A nanobody against a Rhizobium RelE/ParE family toxin

The surface this nanobody covers is mostly helical, with exposed hydrophobic side chains lying among glutamates, arginines and a histidine. It belongs to a toxin-antitoxin system toxin of the RelE/ParE family, from an unclassified Rhizobium. Every structure and binding effect described here is a computer prediction, and none has been measured.

Target sequence: MKLAVKPAARDDMLLQLSYLAERGGEELGLRFLHAAEQSFVRLLEYPNSGTPTTFGNSKLAGIRSWPVPGFEDIRAYYTVENGSVTILRVLHGRRNVVGILGGN

Starting nanobody: QVQLVESGGRLVQTGGSLRLSCAASGDSISKYNMGWFRQAPGKEREFVAAIFSKLGIPYYADSVAGRFTISRDNAKNTVALQMNSLKPEDTAIYYCAAVPPKYKLSEDSYWGQGTQVTVSS

Computed backbone of the complex, before any changes:
Amino acid sequence: MKLAVKPAARDDMLLQLSYLAERGGEELGLRFLHAAEQSFVRLLEYPNSGTPTTFGNSKLAGIRSWPVPGFEDIRAYYTVENGSVTILRVLHGRRNVVGILGGN
Amino acid sequence: QVQLVESGGRLVQTGGSLRLSCAASGDSISKYNMGWFRQAPGKEREFVAAIFSKLGIPYYADSVAGRFTISRDNAKNTVALQMNSLKPEDTAIYYCAAVPPKYKLSEDSYWGQGTQVTVSS
Repeated sequence: MKLAVKPAARDDMLLQLSYLAERGGEELGLRFLHAAEQSFVRLLEYPNSGTPTTFGNSKLAGIRSWPVPGFEDIRAYYTVENGSVTILRVLHGRRNVVGILGGN
Repeated sequence: QVQLVESGGRLVQTGGSLRLSCAASGDSISKYNMGWFRQAPGKEREFVAAIFSKLGIPYYADSVAGRFTISRDNAKNTVALQMNSLKPEDTAIYYCAAVPPKYKLSEDSYWGQGTQVTVSS
């Protein structure tokens, strides 16, 4: 099982790192990166562990989400295809997930 | 417990290159996500680069992306930061950090004492 991280997901992670480091210090930002890695490793081992995205939007079919441990308001949104786990986004909350994932 | 010592900081001219090294002792860096931070005079410390312990994925601040490269050498127990196309804005004390294997807030990250990089016009 291979991992792919989309550019948008990398940008999301840098934004979360910067936000956390500014508000809680550099240590908190580094802890977020560690927790995110643990999430990605788990998804490579158990790709179907994430919650299916079920916002009633067929454009989101096949997308799953998984919380970052210790940062439960932040979720990784991903797909599983052809032996690869692809991280699409890493977003705080899910209020506009349909707009973010479906419109771009 | 890991101890970190940075080296390689010096004066260089704009456009130059410099390689920083972070030597670890007391524990293996293979257990840690490793990072570089920097602090310019009168500014808050800021993120520069990090590299995952298992997946080896690097992350860079926008201000250094494309110019800096982080790498780790688990056999030598070192982390490096290759800095190319240096600008005066890169002038800072550069710190190496190791995130503990656990993400709990009660466990501190380990920090080096820093190495000074100065980029002249």

Residues are numbered sequentially along each chain, without an antibody numbering scheme. At the start, the binder's CDR2 sits against target M13, L33, E37 and F40, while CDR3 runs past target E27, R31 and H34. Framework residues cover target L14, L17 and E26. Each variant is made from the current lead, initially this starting design, and compared with it.

If S53Y is engineered into this binder, the target is predicted to find it a looser partner. Binder S53, in CDR2, hydrogen-bonds to target E37 through both backbone and side chain. The tyrosine variant has no reliable pose, perhaps because the ring lacks room in this version of the loop. The starting design stays.

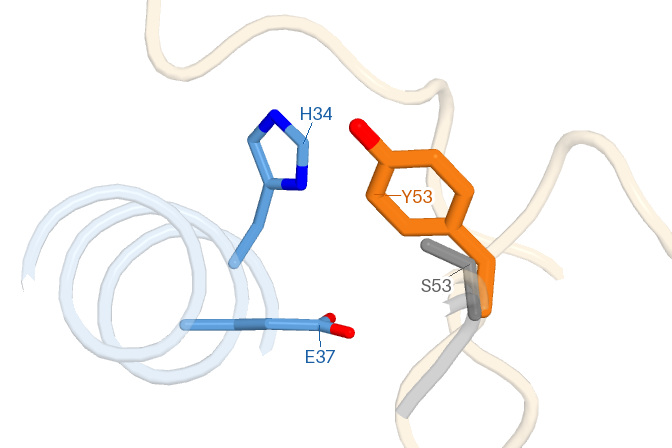
S53Y near target H34 and E37, with the old side chain gray, the new one orange and target residues blue. Dashes in these pictures mark polar contacts in a single prediction; the description keeps to bonds found in a majority of the models.

For N33G/F52Y/S53D, the predicted outcome is a large loss of affinity. In the lead, CDR1 residue N33 rests on target H34, and binder F52 on target M13, L33, E37 and F40. The variant cannot be placed with confidence. An aspartate beside target E37 could be repelled, but the three effects cannot be separated.

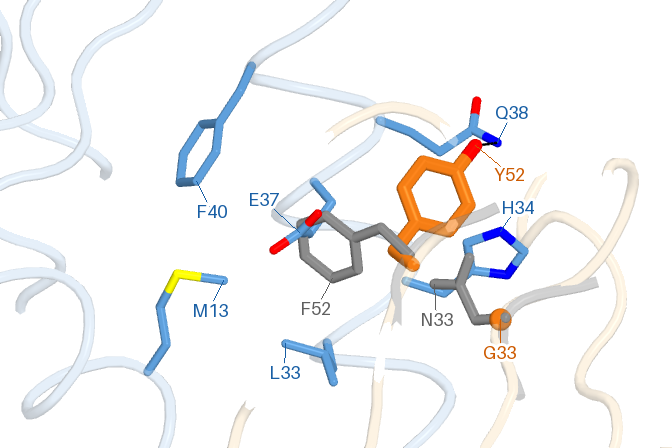
F52Y and N33G with target M13, L33, H34, E37 and F40.

What N33T/F52G does, basically, is boost predicted binding. Binder T33 hydrogen-bonds to target H34 and extends its packing to L30 and L33, which suits a side chain carrying both a hydroxyl and a methyl. G52 gives up nearly all the phenylalanine's contacts and S53 loses one bond to target E37, while binder I57 reaches target R10. Removing the ring may let CDR2 settle differently, though neither mutation is tested alone. This pair becomes the current lead.

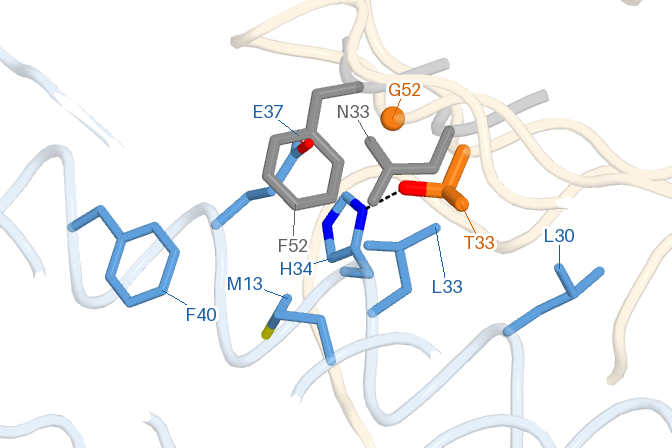
N33T and F52G with target M13, L30, L33, H34, E37 and F40.

G35T/Y59S likely disfavors complex formation, and the predicted effect is large. Binder G35, in CDR1, only grazes target L30, whereas Y59, in CDR2, spreads over target R10, M13, L14 and L33. No dependable pose emerges. Serine is probably too small to cover that patch, and threonine may crowd the space glycine leaves open.

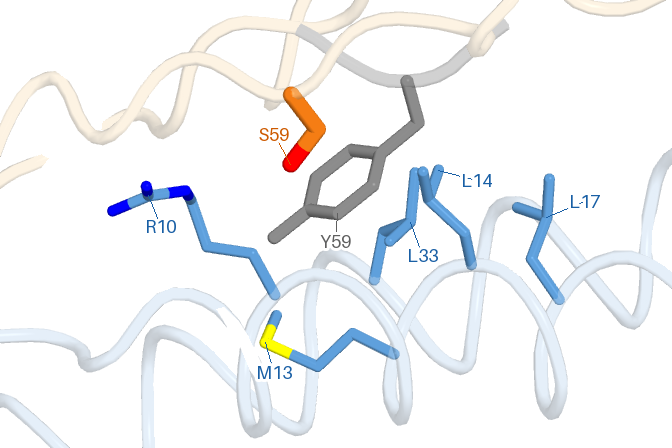
Y59S with target R10, M13, L14, L17 and L33.

With L55Y/K104I engineered in, the target is expected to find the binder a much looser partner. Binder L55 nestles against target L3, E37 and F40, while K104, in CDR3, has no lasting contact. The variant's placement is uncertain. A tyrosine too large for the leucine's site is plausible, although K104I could also disturb its loop.

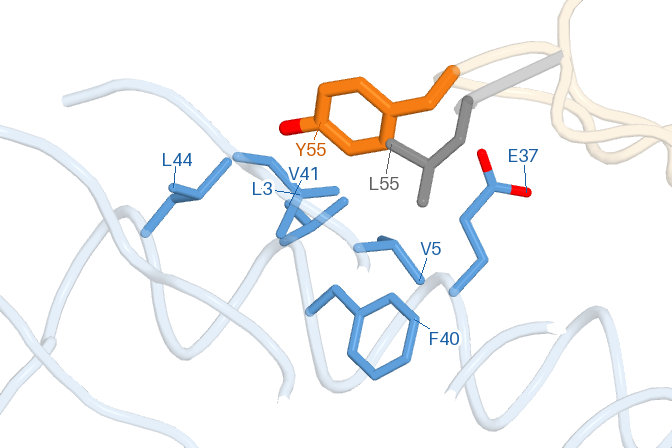
L55Y with target L3, V5, E37, F40, V41 and L44.

For E107Y, the prediction is a loss of affinity. In CDR3, E107 makes a backbone hydrogen bond to target R31, and the tyrosine packs against that arginine instead. Elsewhere, binder G56 gains a backbone bond to target E37, but I57 leaves target V5 and R10. The new packing apparently does not repay the losses in this lead.

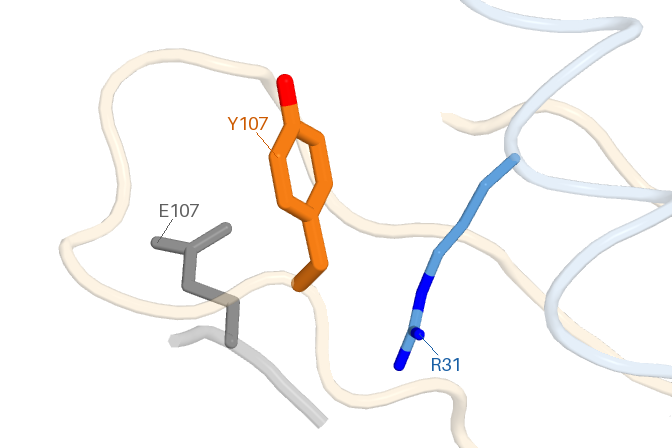
E107Y beside target R31.

What T33D does in the model is sharply reduce binding. Binder T33 lies against target L30, L33 and H34, and with aspartate there is no trustworthy pose. A charge is probably costly to bury beside two leucines, and it may also be repelled by nearby target E37.

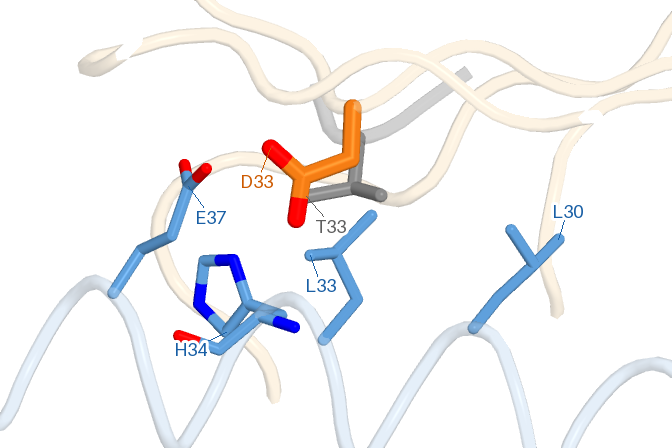
T33D with target L30, L33, H34 and E37.

G56I/Y59A/E107Q is predicted to strongly disfavor complex formation. It puts a branched side chain at binder G56, which skims target E37, removes the Y59 ring, and neutralizes E107 near target R31. Again the pose is unresolved. Both variants that shrink Y59 fare badly, suggesting the ring matters, but each carries other mutations.

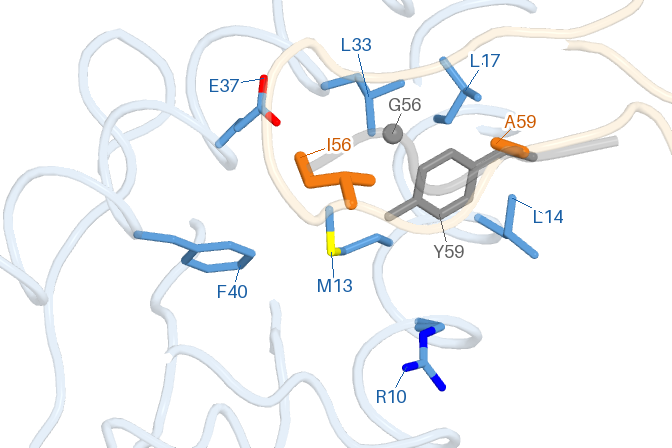
Y59A and G56I with target R10, M13, L14, L33, E37 and F40.

If S53Y is engineered into the current lead, which carries N33T/F52G, the target is predicted to find it a much tighter partner. Binder Y53 keeps the backbone bond to target E37 and lays its ring across H34, E37 and Q38. Binder L55 trades target L3 for L44, and I57 gains packing on target F40 and a backbone bond to E37. The same mutation hurt the starting design, so the earlier pair seems to prepare the site, perhaps by removing the bulk of F52. S53Y is carried forward.

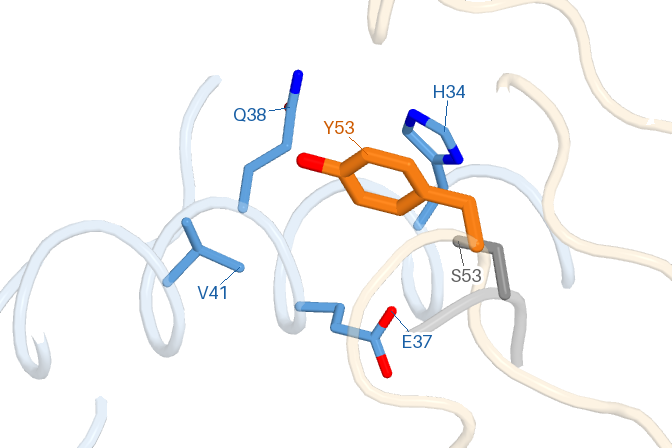
S53Y with target H34, E37, Q38 and V41.

For E107Y in this new lead, the predicted outcome is essentially no change in affinity. The backbone bond to target R31 disappears, and the tyrosine finds no stable contact. A firmer CDR2 hold may make this position matter less than before. The lead keeps E107.

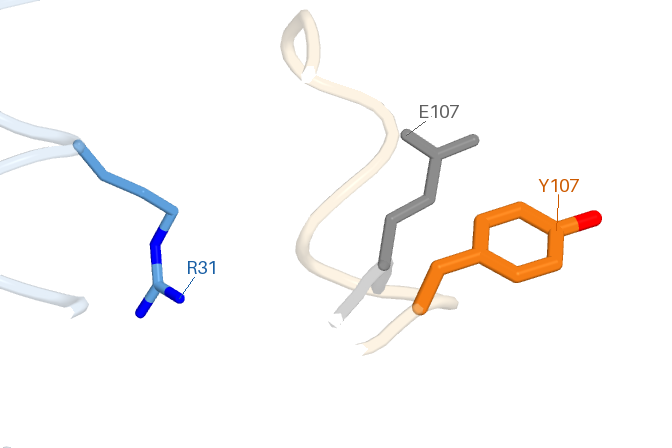
E107Y and target R31.

What D108W does, basically, is greatly reduce modelled binding. Binder D108, in CDR3, only brushes target E27 and R31, and tryptophan gains no consistent contact there. The binder shifts, losing the bond from T33 to target H34 and the packing of framework F37 on target E26 and L30. The bulky ring may reshape CDR3, and the contacts gained in the new pose apparently fall short.

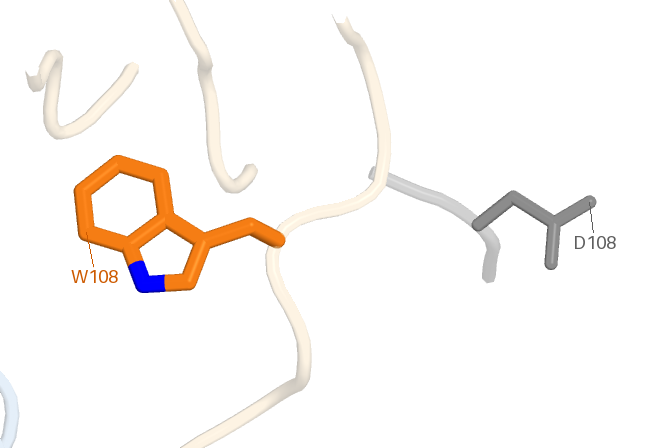
D108W, with the old binder laid onto the new pose.

K54S/I57T/P100T likely leaves complex formation about as it was, by the prediction. Binder S54 keeps the backbone bond to target E37 but loses packing on V41. T57 exchanges target E37 and F40 for R10, and T100, in CDR3, stays marginal near target H34. With binder Y59 also gaining target R10, gains and losses seem to cancel, and the lead is unchanged.

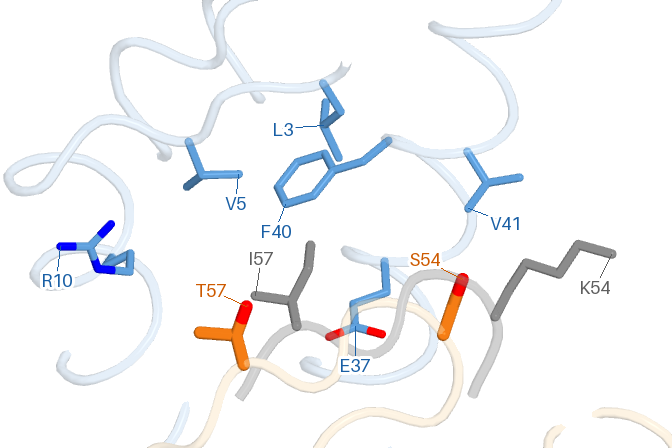
I57T and K54S with target R10, E37, F40 and V41.

If T33M/V99Y/Y103Q is introduced, the target is expected to find the binder a far looser partner. Binder M33 still packs on target H34 but lacks threonine's hydrogen bond. In CDR3, Y99 loses the valine's packing on target L30 and R31, and Q103 only grazes target H34. The pose moves, breaking the salt bridge from binder R45 to target E26. Larger side chains at 33 and 99 may prevent a close fit against the helix.

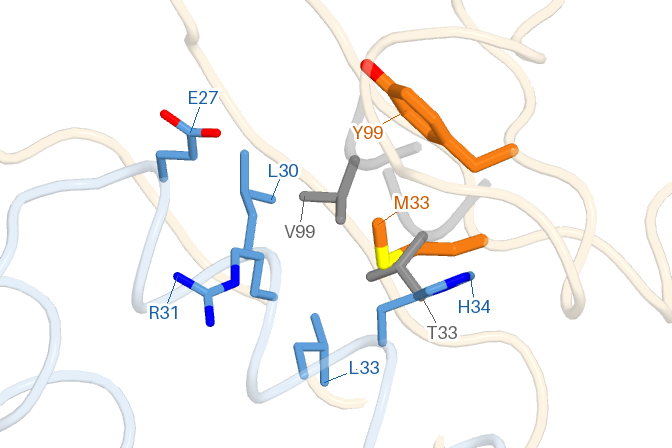
T33M and V99Y with target E27, L30, R31, L33 and H34.

For K54S/K102W/S109H, the computed outcome is a large loss of affinity. Binder W102, in CDR3, reaches target A35, P69 and G70, where lysine had no steady contact. H109 packs on target E27 and R31 but loses serine's hydrogen bond to E27. Binder S54 lets go of target V41, and I57 loses its bond to target E37. These changes do not clearly explain so large a drop, but added contact is evidently no guarantee of improvement.

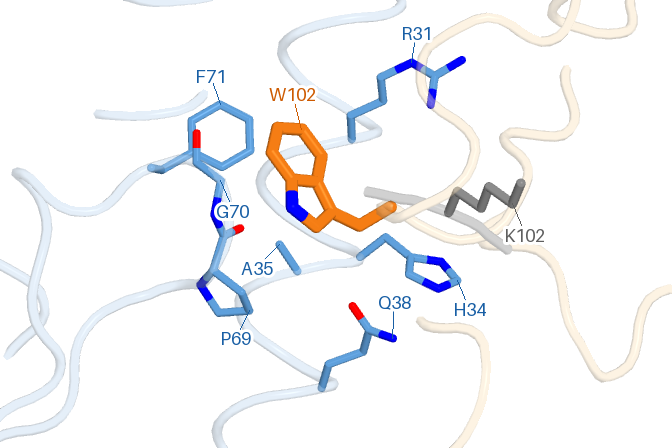
K102W with target H34, A35, P69 and G70.

What Y53A does is cut predicted binding severely. Alanine keeps the backbone bond to target E37 but loses the ring's packing on H34, E37 and Q38. Binder L55 also slips off target V41 and L44, and I57 loses its bond to E37. This single mutation suggests that the ring both covers the helix and positions the rest of CDR2.

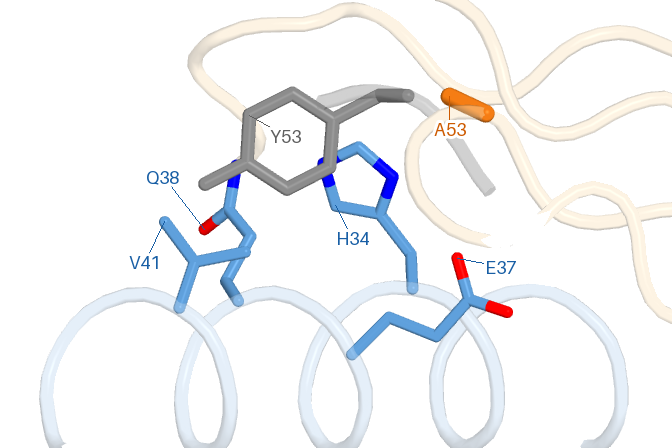
Y53A with target H34, E37, Q38 and V41.

G56N/L105Y/S109A is expected to leave complex formation largely unaffected. Binder N56 stays at the fringe of target E37, and Y105, in CDR3, loses the leucine's faint contact with target R31. A109 still packs on target E27 without a hydrogen bond, and I57 again loses its bond to E37. Neither bond appears essential, and the lead stays.

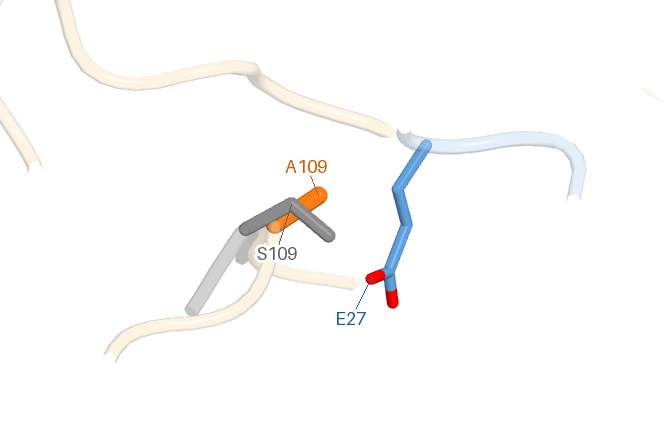
S109A beside target E27.

If P58T/P100T/P101A is engineered in, the target is predicted to find the binder a tighter partner. In CDR2, T58 keeps the backbone bond to target R10, and neighboring Y59 gains packing on that arginine. In CDR3, T100 remains peripheral, while A101 forms a backbone bond to target H34, which the lead's proline only grazed. Replacing prolines frees backbone amides and may let the loops adjust, though no one mutation can take the credit. All three are kept.

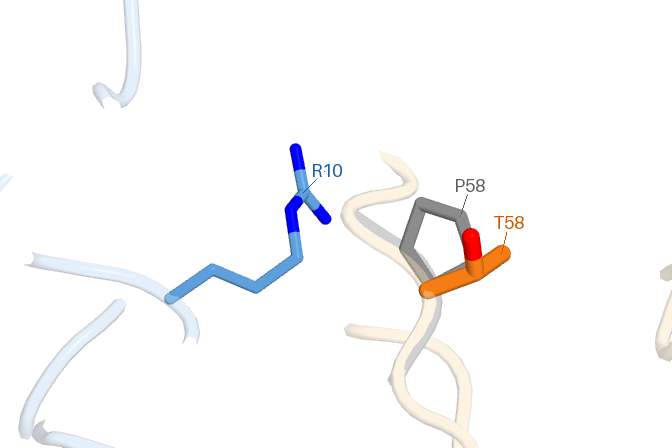
P58T beside target R10.

The best design overall carries N33T/F52G/S53Y/P58T/P100T/P101A. It has a confidently modelled interface and is predicted to bind far better than the start.

Final sequence: QVQLVESGGRLVQTGGSLRLSCAASGDSISKYTMGWFRQAPGKEREFVAAIGYKLGITYYADSVAGRFTISRDNAKNTVALQMNSLKPEDTAIYYCAAVTAKYKLSEDSYWGQGTQVTVSS

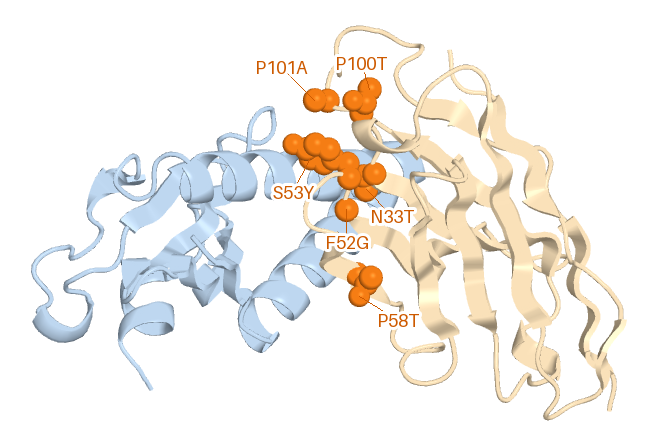
The final complex, with the target pale blue, the binder pale orange and side chains that differ from the start as orange spheres.

Against this target, the predictions favor a close fit along the helix carrying H34 and E37. At binder position 33 they favor a small, uncharged threonine that packs on target L30 and bonds to H34. At 53 they favor an aromatic ring over target H34, E37 and Q38, a gain seen only with T33 and G52 in place. Binder residues 53 to 56 hold target E37 through backbone bonds, and leucine at 55 covers target F40, V41 and L44.

Around that core, the favored design keeps binder Y59 on target R10, M13, L14 and L33, a compact V99 on target L30 and R31, and the framework salt bridge from R45 to target E26. The predictions also favor replacing the prolines at 58, 100 and 101 as a set. They argue against aspartate at 33, alanine at 53 and tryptophan at 108, and, less directly, against shrinking Y59 or enlarging L55 or V99. Extra aromatic bulk in CDR3 brings no predicted gain in any variant tried.